# Mutating a minibinder against bacillolysin

A tyrosine on a helix of bacillolysin, a zinc protease, meets a 65-residue minibinder in two ways: it rests against a side chain and hydrogen-bonds to the backbone. The rest of the site on this Actinomycetes target is largely helical, mixing nonpolar and charged residues.

Target sequence: MIVHEYGHAVHHAQVPGFGTTPESGAIGEAFGDYLAVAVGTHAAGKYGWPVKADAACVADWDATGYSEAPHCLRRIDGTKTYADREGEVHADGEIWSRALLDIRTSLGARTADRIIVNAQFGFAPDTSFRDAALTTIATAEKMYGSGAAKAVRDAFRAREIPGV

Starting binder: SLLIILQLNPEAPEPLVFQREDGLMEMDIYDEPFEEVLEEYKDEPGATVIRDENGNPIGVIIRRD

Modelled complex:
Amino acid sequence: MIVHEYGHAVHHAQVPGFGTTPESGAIGEAFGDYLAVAVGTHAAGKYGWPVKADAACVADWDATGYSEAPHCLRRIDGTKTYADREGEVHADGEIWSRALLDIRTSLGARTADRIIVNAQFGFAPDTSFRDAALTTIATAEKMYGSGAAKAVRDAFRAREIPGV
Amino acid sequence: SLLIILQLNPEAPEPLVFQREDGLMEMDIYDEPFEEVLEEYKDEPGATVIRDENGNPIGVIIRRD
């Protein structure tokens, strides 16, 4: 779980005071969960740590052990859409993290990580999902062109985020 | 510029690093042990050491506006 908490540290360094509203808080949780999965996958390759079959499970590598499978605190491969918001930042974060996973699947790990991390500098501390998604699409366009922007837009549209 | 250096866990000696020098932020895991990277950067102007509940350093953020 430590890598999830680092997501907050990174996001606060990029945007001081980030996460002041339910939607911005959910985005913050989602980034932490995404980062935990992304780093866990990289660490497994680099250090020879076990690669689990359920790579989208949050808490896999900082849990007490794989013998507690299939116990996940959260998942980043969920099916929630915008209408599923509960107003709880961890639960609602699963809407956003699925979009991040879809971006990663479409564009590959390096490209996705760069787009996601760099877009976050442009988020208001109280951003909505809509505004953050539009910023991420614009960042993808600027860095990699219209094909990447389309992949990012498709990911957010699949979550039914309004106005994207 | 922004540099963020984070200890992954006690069993992963190399740190997670986010670095923005010139406009774009990059993310990587360095090949050097966290303790060596921490010592290199903890005294830099603008450095803030991140600590756990016991006061142990687990990261450093260096912000140069």
């Amino acid at each position: 779980m430590i890598v999830h908490e680092y997501g907050h540290a990174v996001h606060h360094a990029q945007v001081p005071g980030f996460g002041t509203t339910p939607e911005s808080g959910a985005i913050g949780e989602a980034f932490g969960d995404y980062l935990a999965v992304a780093v866990g996958t990289h660490a497994a390759g680099k250090y020879g740590w076990p690669v689990k079959a359920d790579a989208a499970c949050v808490a896999d590598w900082d849990a007490t052990g794989y013998s507690e499978a299939p116990h996940c605190l959260r998942r980043i491969d969920g099916t929630k859409t915008y209408a599923d918001r509960e107003g709880e930042v961890h639960a609602d974060g699963e809407i956003w993290s699925r979009a991040l996973l879809d971006i990663r699947t479409s564009l590959g790990a390096r490209t996705a990580d760069r787009i996601i991390v760099n877009a976050q500098f442009g988020f208001a501390p109280d951003t909505s999902f809509r505004d953050a998604a539009l910023t991420t699409i614009a960042t993808a366009e600027k860095m990699y062109g219209s094909g990447a922007a389309k992949a990012v837009r498709d990911a957010f549209r699949a979550r039914e985020i309004p106005g994207v | 510029s922004l540099l963020i250096i984070l200890q992954l866990n006690p069993e992963a000696p190399e740190p997670l690093v986010f670095q923005r020098e010139d406009g774009l932020m990059e993310m990587d895991i360095y090949d050097e042990p966290f303790e060596e990277v921490l010592e290199e950067y903890k005294d830099e102007p603008g450095a803030t050491v991140i600590r756990d509940e016991n006061g142990n350093p687990i990261g450093v953020i260096i912000r140069r506006d």

The structures and binding verdicts here are all computed, not measured. Each variant mutates the parent sequence, meaning the best binder so far.

## 1. E14D and I61N

Might E14D with I61N make this a weaker binder?

Result: Yes, far weaker by prediction. In the parent sequence, binder Glu14 touches and hydrogen-bonds to target Tyr47, while binder Ile61 only grazes target Ala9 and Ala13. The variant cannot be placed reliably on the target. The shorter aspartate may lose reach, or asparagine may unsettle the fold, but neither can be singled out.

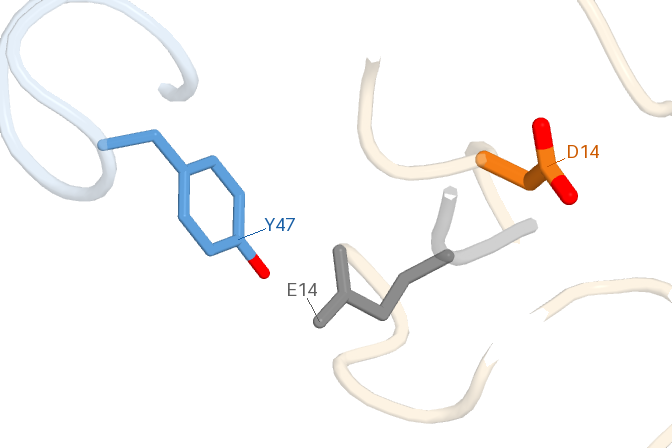
E14D beside target Tyr47, with the old side chain gray, the new one orange and the target blue. In every panel, a dashed line is a polar contact in that particular model; some don't hold up in repeat predictions, and the text doesn't count them.

## 2. L6F

What does L6F do to binding?

Result: It strengthens predicted binding. Leu6, on the binder's first strand, touches only target Tyr6, whereas phenylalanine also reaches target Ala9 and Val10. The broad ring probably covers this nonpolar stretch of helix more completely. L6F joins the parent sequence.

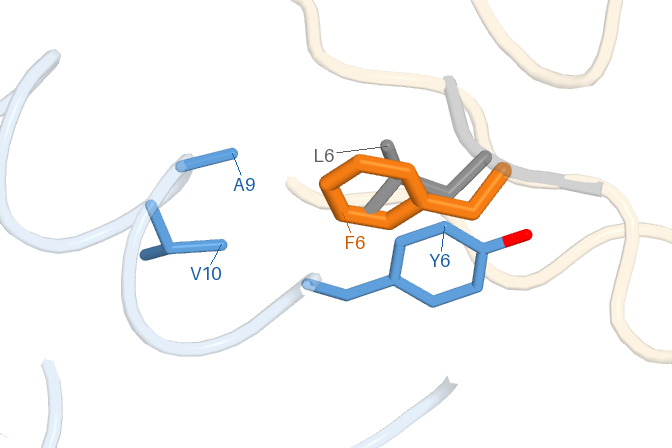
L6F with target Tyr6, Ala9 and Val10.

## 3. Q19K

True or false: Q19K changes binding very little.

Result: True, as modelled. Neither glutamine nor lysine at this second-strand position keeps in touch with the target, which plausibly explains why the added charge hardly matters. The parent sequence keeps Gln19.

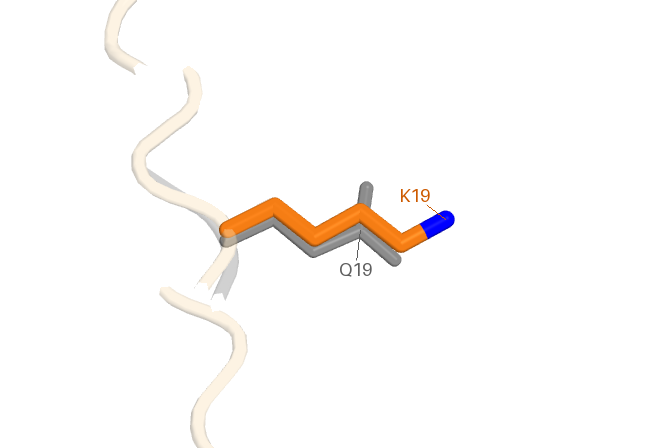
Q19K, with no target residue near enough to draw.

## 4. R20E

Can R20E be regarded as beneficial for engaging the target?

Result: Yes, it is predicted to be beneficial. Arginine and glutamate both lie against target Phe121 from the binder's second strand, so the contacts do not explain the gain. Reversing the charge may improve longer-range electrostatics. R20E is carried forward.

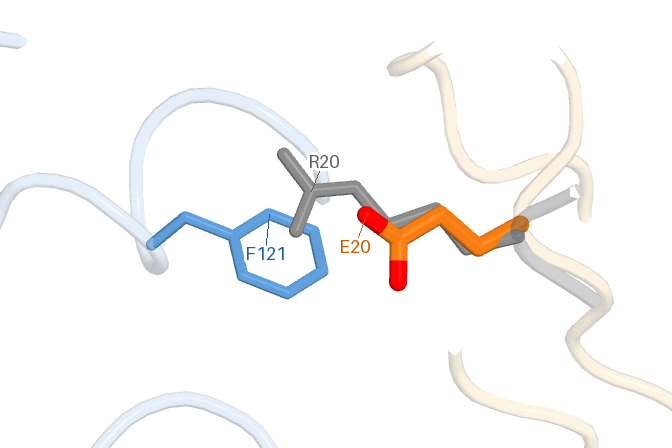
R20E beside target Phe121.

## 5. A12F and P15V

With A12F and P15V, is binding tightened or loosened?

Result: Tightened, by the look of the prediction. In the parent sequence, loop residue Ala12 has no lasting contact; phenylalanine there reaches target Tyr47. Binder position 15 has no steady partner either way. Nearby, binder Glu14 gains hydrogen bonds to target His42 and Tyr47 and a salt bridge to Lys46, while binder Ile29 loses its hold on target Lys46 and Tyr47. The new ring, a strand freed of proline, or both could be responsible. Both mutations are kept.

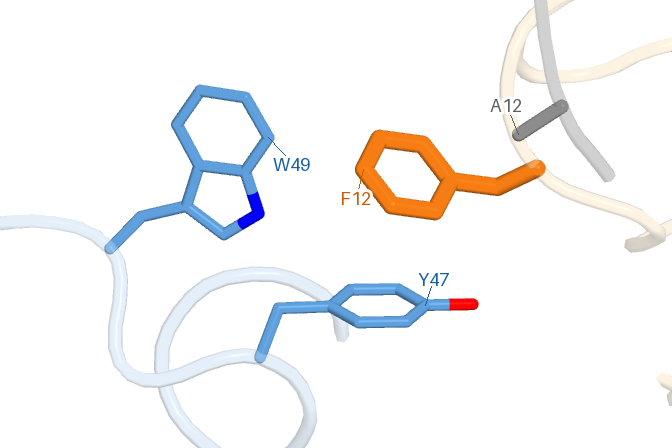
A12F with target Tyr47 and Trp49.

## 6. I29V

Could you tell me whether I29V weakens binding?

Result: Predicted binding is no weaker, just about equivalent. Valine on the binder's third strand still touches target His42 and adds a backbone hydrogen bond to Lys46, and binder Asp31 bonds to target Tyr47. However, binder Phe12 leaves target Tyr47, and binder Glu14 loses its bonds to target His42 and Lys46. These changes seem to cancel, and Ile29 stays.

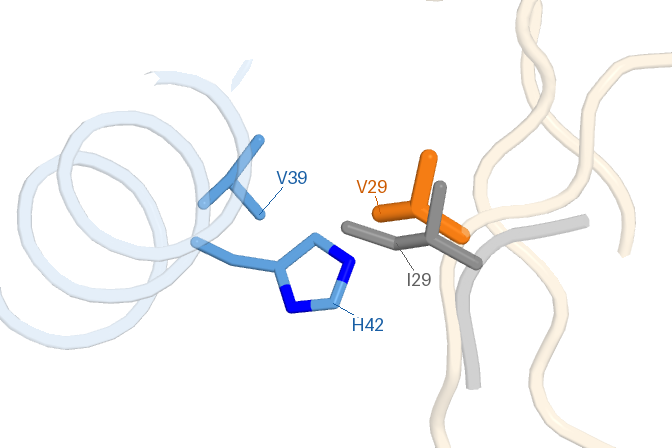
I29V with target Val39 and His42.

## 7. E20I and E26W

What do E20I and E26W together do to binding?

Result: They weaken computed binding. Glu26, on the binder's third strand, forms salt bridges with target Arg110 and Arg114; uncharged tryptophan merely leans on Arg114. Binder Ile20 scarcely reaches target Phe121, and binder Leu2 and Phe18 lose target Phe121 and Val117, respectively. Lost charge pairing is a plausible cause, though the mutations are not separated. Neither is kept.

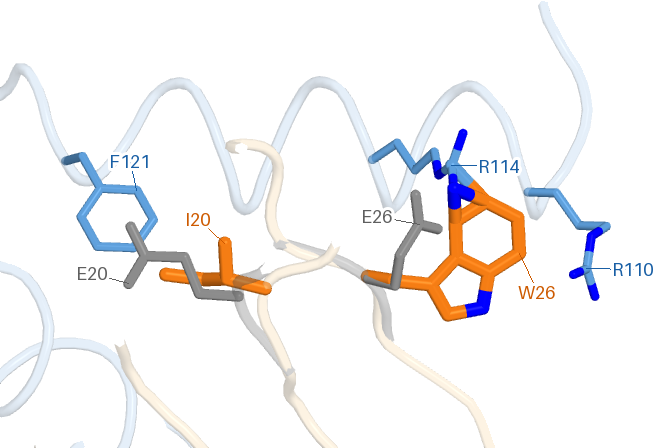
E26W and E20I with target Arg110, Arg114 and Phe121.

## 8. F18Y

True or false: compared with the parent sequence, F18Y makes little difference.

Result: False; predicted binding deteriorates sharply. Both rings sit on the binder's second strand against target Val10, Leu35 and Val117, so the local contacts do not explain the drop. Tyrosine's hydroxyl may be costly to bury in such a nonpolar patch. Binder Asp28 also loses its salt bridge to target Arg110. Phe18 stays.

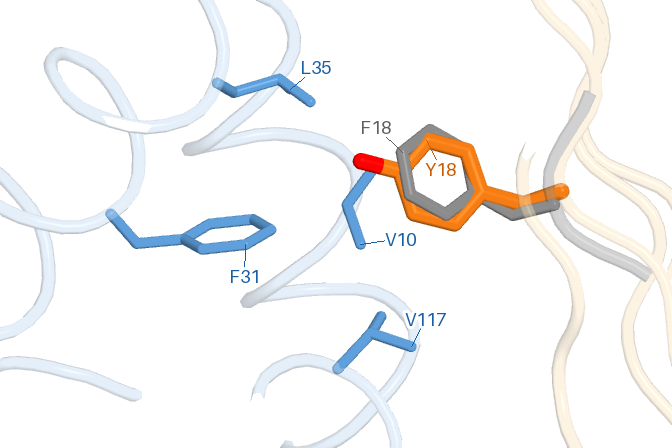
F18Y among target Val10, Phe31, Leu35 and Val117.

## 9. F6I

Can F6I be counted as beneficial?

Result: No, it is modelled as highly detrimental. Isoleucine retains target Tyr6 but gives up Ala9 and Val10, while binder Leu2 and Leu24 lose target Phe121 and Met143, respectively. Like leucine, it appears unable to span the surface that phenylalanine covers, despite being hydrophobic. Phe6 is retained.

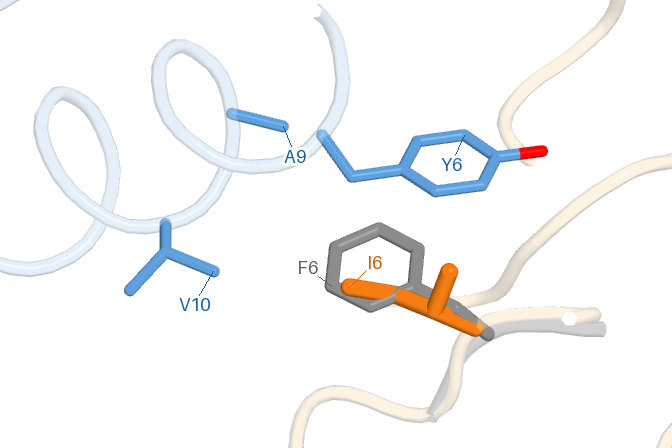
F6I with target Tyr6, Ala9 and Val10.

## 10. F12Y and E14L

With F12Y and E14L, does binding tighten or loosen?

Result: Seemingly neither, in the prediction. Binder Tyr12 loses phenylalanine's contact with target Tyr47. Binder Leu14 trades glutamate's polar bonds for packing against target Tyr47 and Trp49, and binder Asn9 also meets that tryptophan. The new packing may offset the losses, which include the salt bridges of binder Asp28 and Asp31. The parent sequence is unchanged.

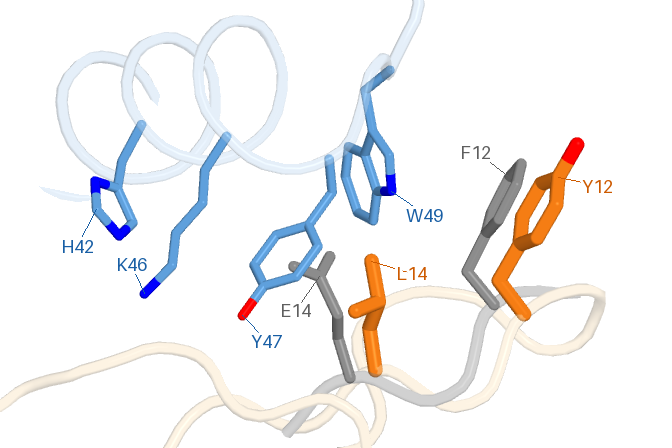
E14L and F12Y with target His42, Lys46, Tyr47 and Trp49.

## 11. F6Y and L24Q

Would F6Y with L24Q give a weaker binder?

Result: Yes, a much weaker one is predicted. The binder's new tyrosine touches target Tyr6 but not Ala9 or Val10. On the third strand, binder Leu24 rests against target Met143, whereas glutamine only brushes Met143 and Asn118. Binder Leu2 also loses target Phe121. Both mutations add polarity at nonpolar contacts, so either may contribute. Both are dropped.

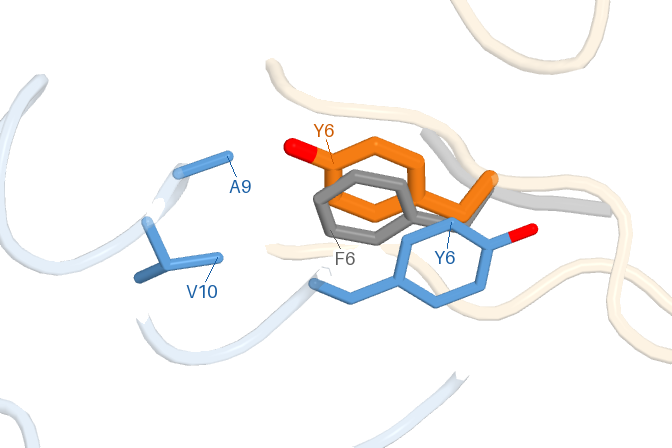
F6Y with target Tyr6, Ala9 and Val10.

## 12. E26D and I29V

What happens to binding with E26D and I29V?

Result: Nothing notable; predicted binding holds steady. Binder Asp26 still pairs with target Arg110 and Arg114, suggesting that charge matters more than length here. Binder Val29 keeps target His42, although binder Phe12 and Glu14 lose the same contacts as with I29V alone. Neither mutation is adopted.

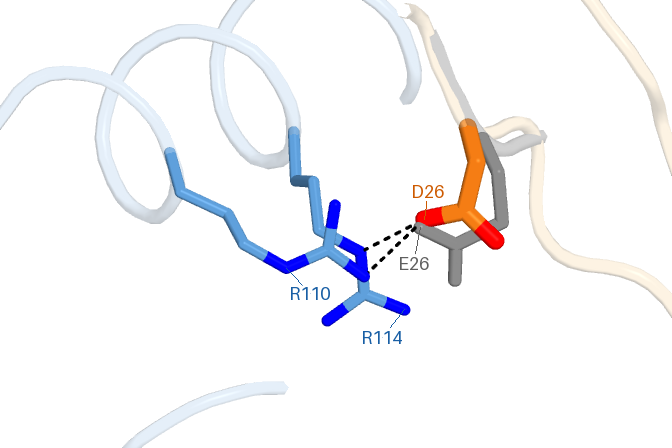
E26D with target Arg110 and Arg114.

## 13. F6Y

True or false: F6Y on its own changes binding very little.

Result: False; modelled binding deteriorates. The ring again loses target Ala9 and Val10, perhaps shifting to accommodate its hydroxyl, and binder Leu2 and Leu24 lose target Phe121 and Met143, respectively. The drop is smaller than in variant 11, which suggests that L24Q adds harm there. The parent sequence keeps Phe6.

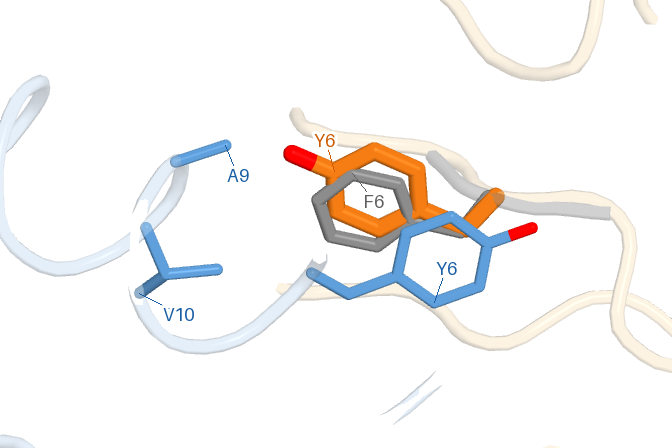
F6Y beside target Tyr6, Ala9 and Val10.

## 14. E14L

Is E14L alone beneficial for engaging the target?

Result: No, it is predicted to be inconsequential. Leucine stays against target Tyr47 but cannot form glutamate's hydrogen bonds or salt bridge. Binder Asp28 and Asp31 lose their salt bridges too, yet Asp28 bonds to target His42, and binder Ile29 gains target Ala43 and Tyr47. This region seems able to exchange partners at little cost. Glu14 stays.

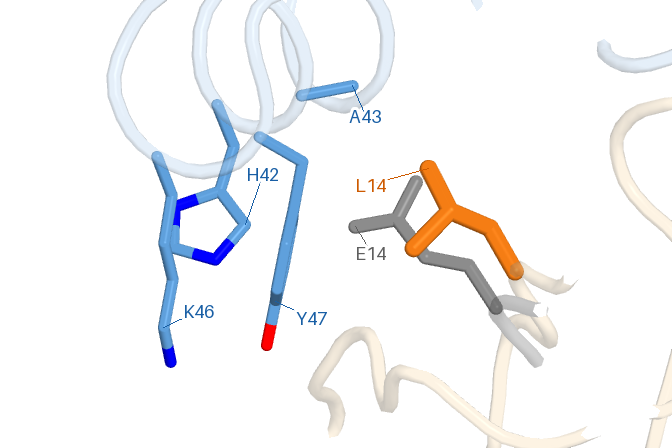
E14L with target His42, Ala43, Lys46 and Tyr47.

## 15. F6L and E14P

With F6L and E14P, is binding tightened or loosened?

Result: Loosened, going by the prediction. Binder Leu6 again reaches only target Tyr6. Binder Pro14 touches target Tyr47 without glutamate's polar bonds, and binder Asp31 loses target Lys46. New contacts, such as binder Leu8 against target Trp49, apparently do not compensate. Variant 2 suggests that removing the ring contributes, though proline may also strain the strand. Neither is kept.

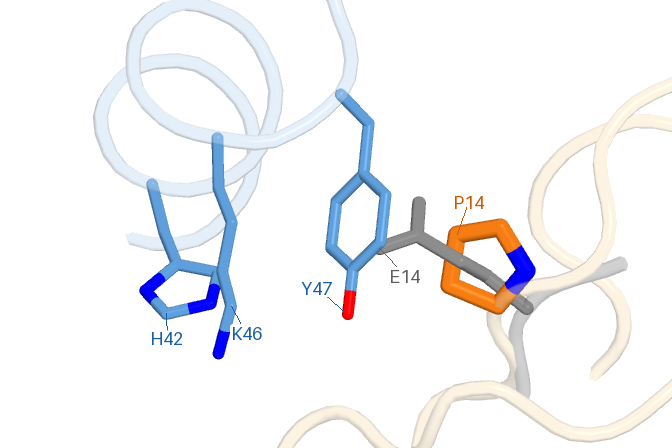
E14P with target His42, Lys46 and Tyr47.

## 16. L16I

Does L16I make this a weaker binder?

Result: Not weaker, just comparable in the model. Leu16, on the binder's second strand, lies against target Leu35 and Val39, which isoleucine only skims. Binder Phe6 also loses target Val10. The contacts do not explain why this looser packing is tolerated. Leu16 remains.

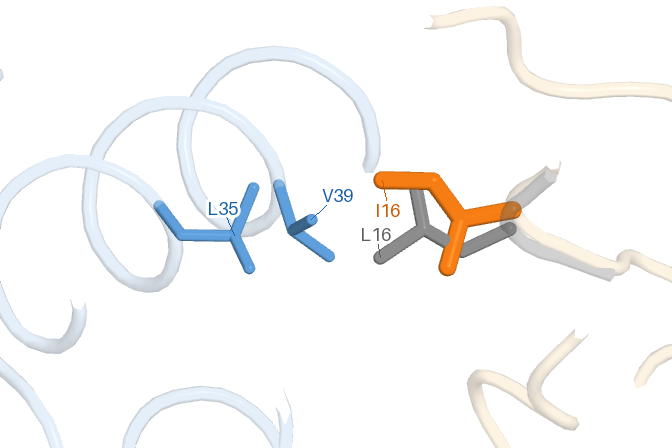
L16I with target Leu35 and Val39.

## 17. L2Y and E26L

What do L2Y and E26L do to binding?

Result: They greatly weaken predicted binding. Leu2, on the binder's first strand, touches target Ala13, Gln14 and Phe121. Tyrosine keeps only Ala13 and hydrogen-bonds to its backbone, while binder Arg63 loses its own bond there. Binder Leu26 touches target Arg114 but forfeits the salt bridges. Lost packing and lost charge may both matter, and neither mutation is kept.

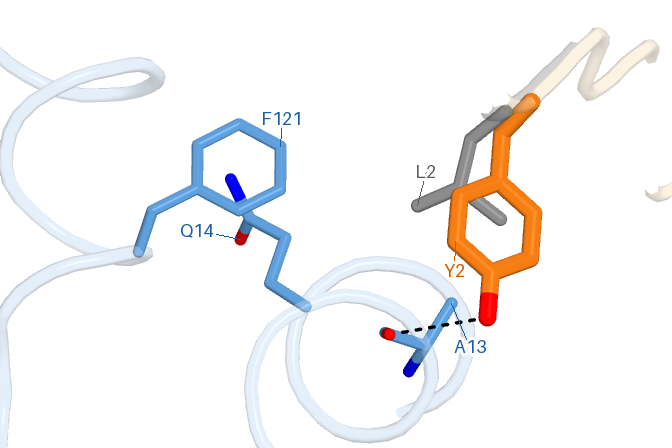
L2Y with target Ala13, Gln14 and Phe121.

## What the target wants

The best design carries L6F, A12F, P15V and R20E. It is predicted to bind far better than the starting binder, with a confidently modelled interface.

Final binder: SLLIIFQLNPEFPEVLVFQEEDGLMEMDIYDEPFEEVLEEYKDEPGATVIRDENGNPIGVIIRRD

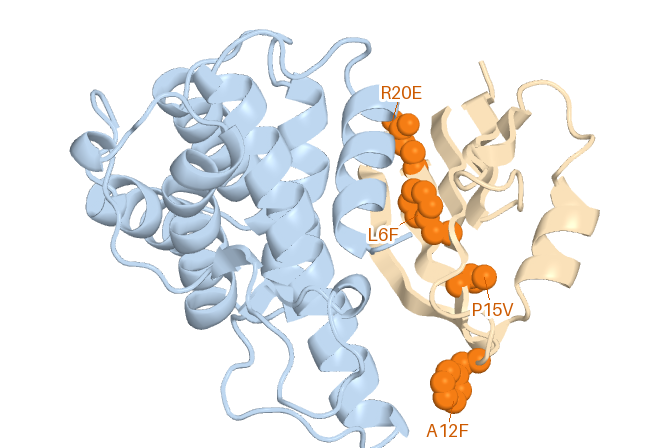
The final complex, with the target pale blue, the binder pale orange and side chains that differ from the start as orange spheres.

The predictions favor phenylalanine at binder position 6, against target Tyr6, Ala9 and Val10, and at position 18, against target Val10, Leu35 and Val117. They disfavor tyrosine at either position, and leucine or isoleucine at 6.

They also favor glutamate over arginine at binder position 20. Paired mutations suggest, less firmly, keeping an acid at 26 opposite target Arg110 and Arg114, and leucines at 2 and 24 near target Phe121 and Met143. Binder Phe12 and Val15 are supported only as a pair.

Predicted binding tolerates E14L, L16I, Q19K and I29V, though the combination of E14D and I61N is best avoided. Overall, the models prefer plain aromatic rings on the target's nonpolar helical surface and negative charge facing its arginines.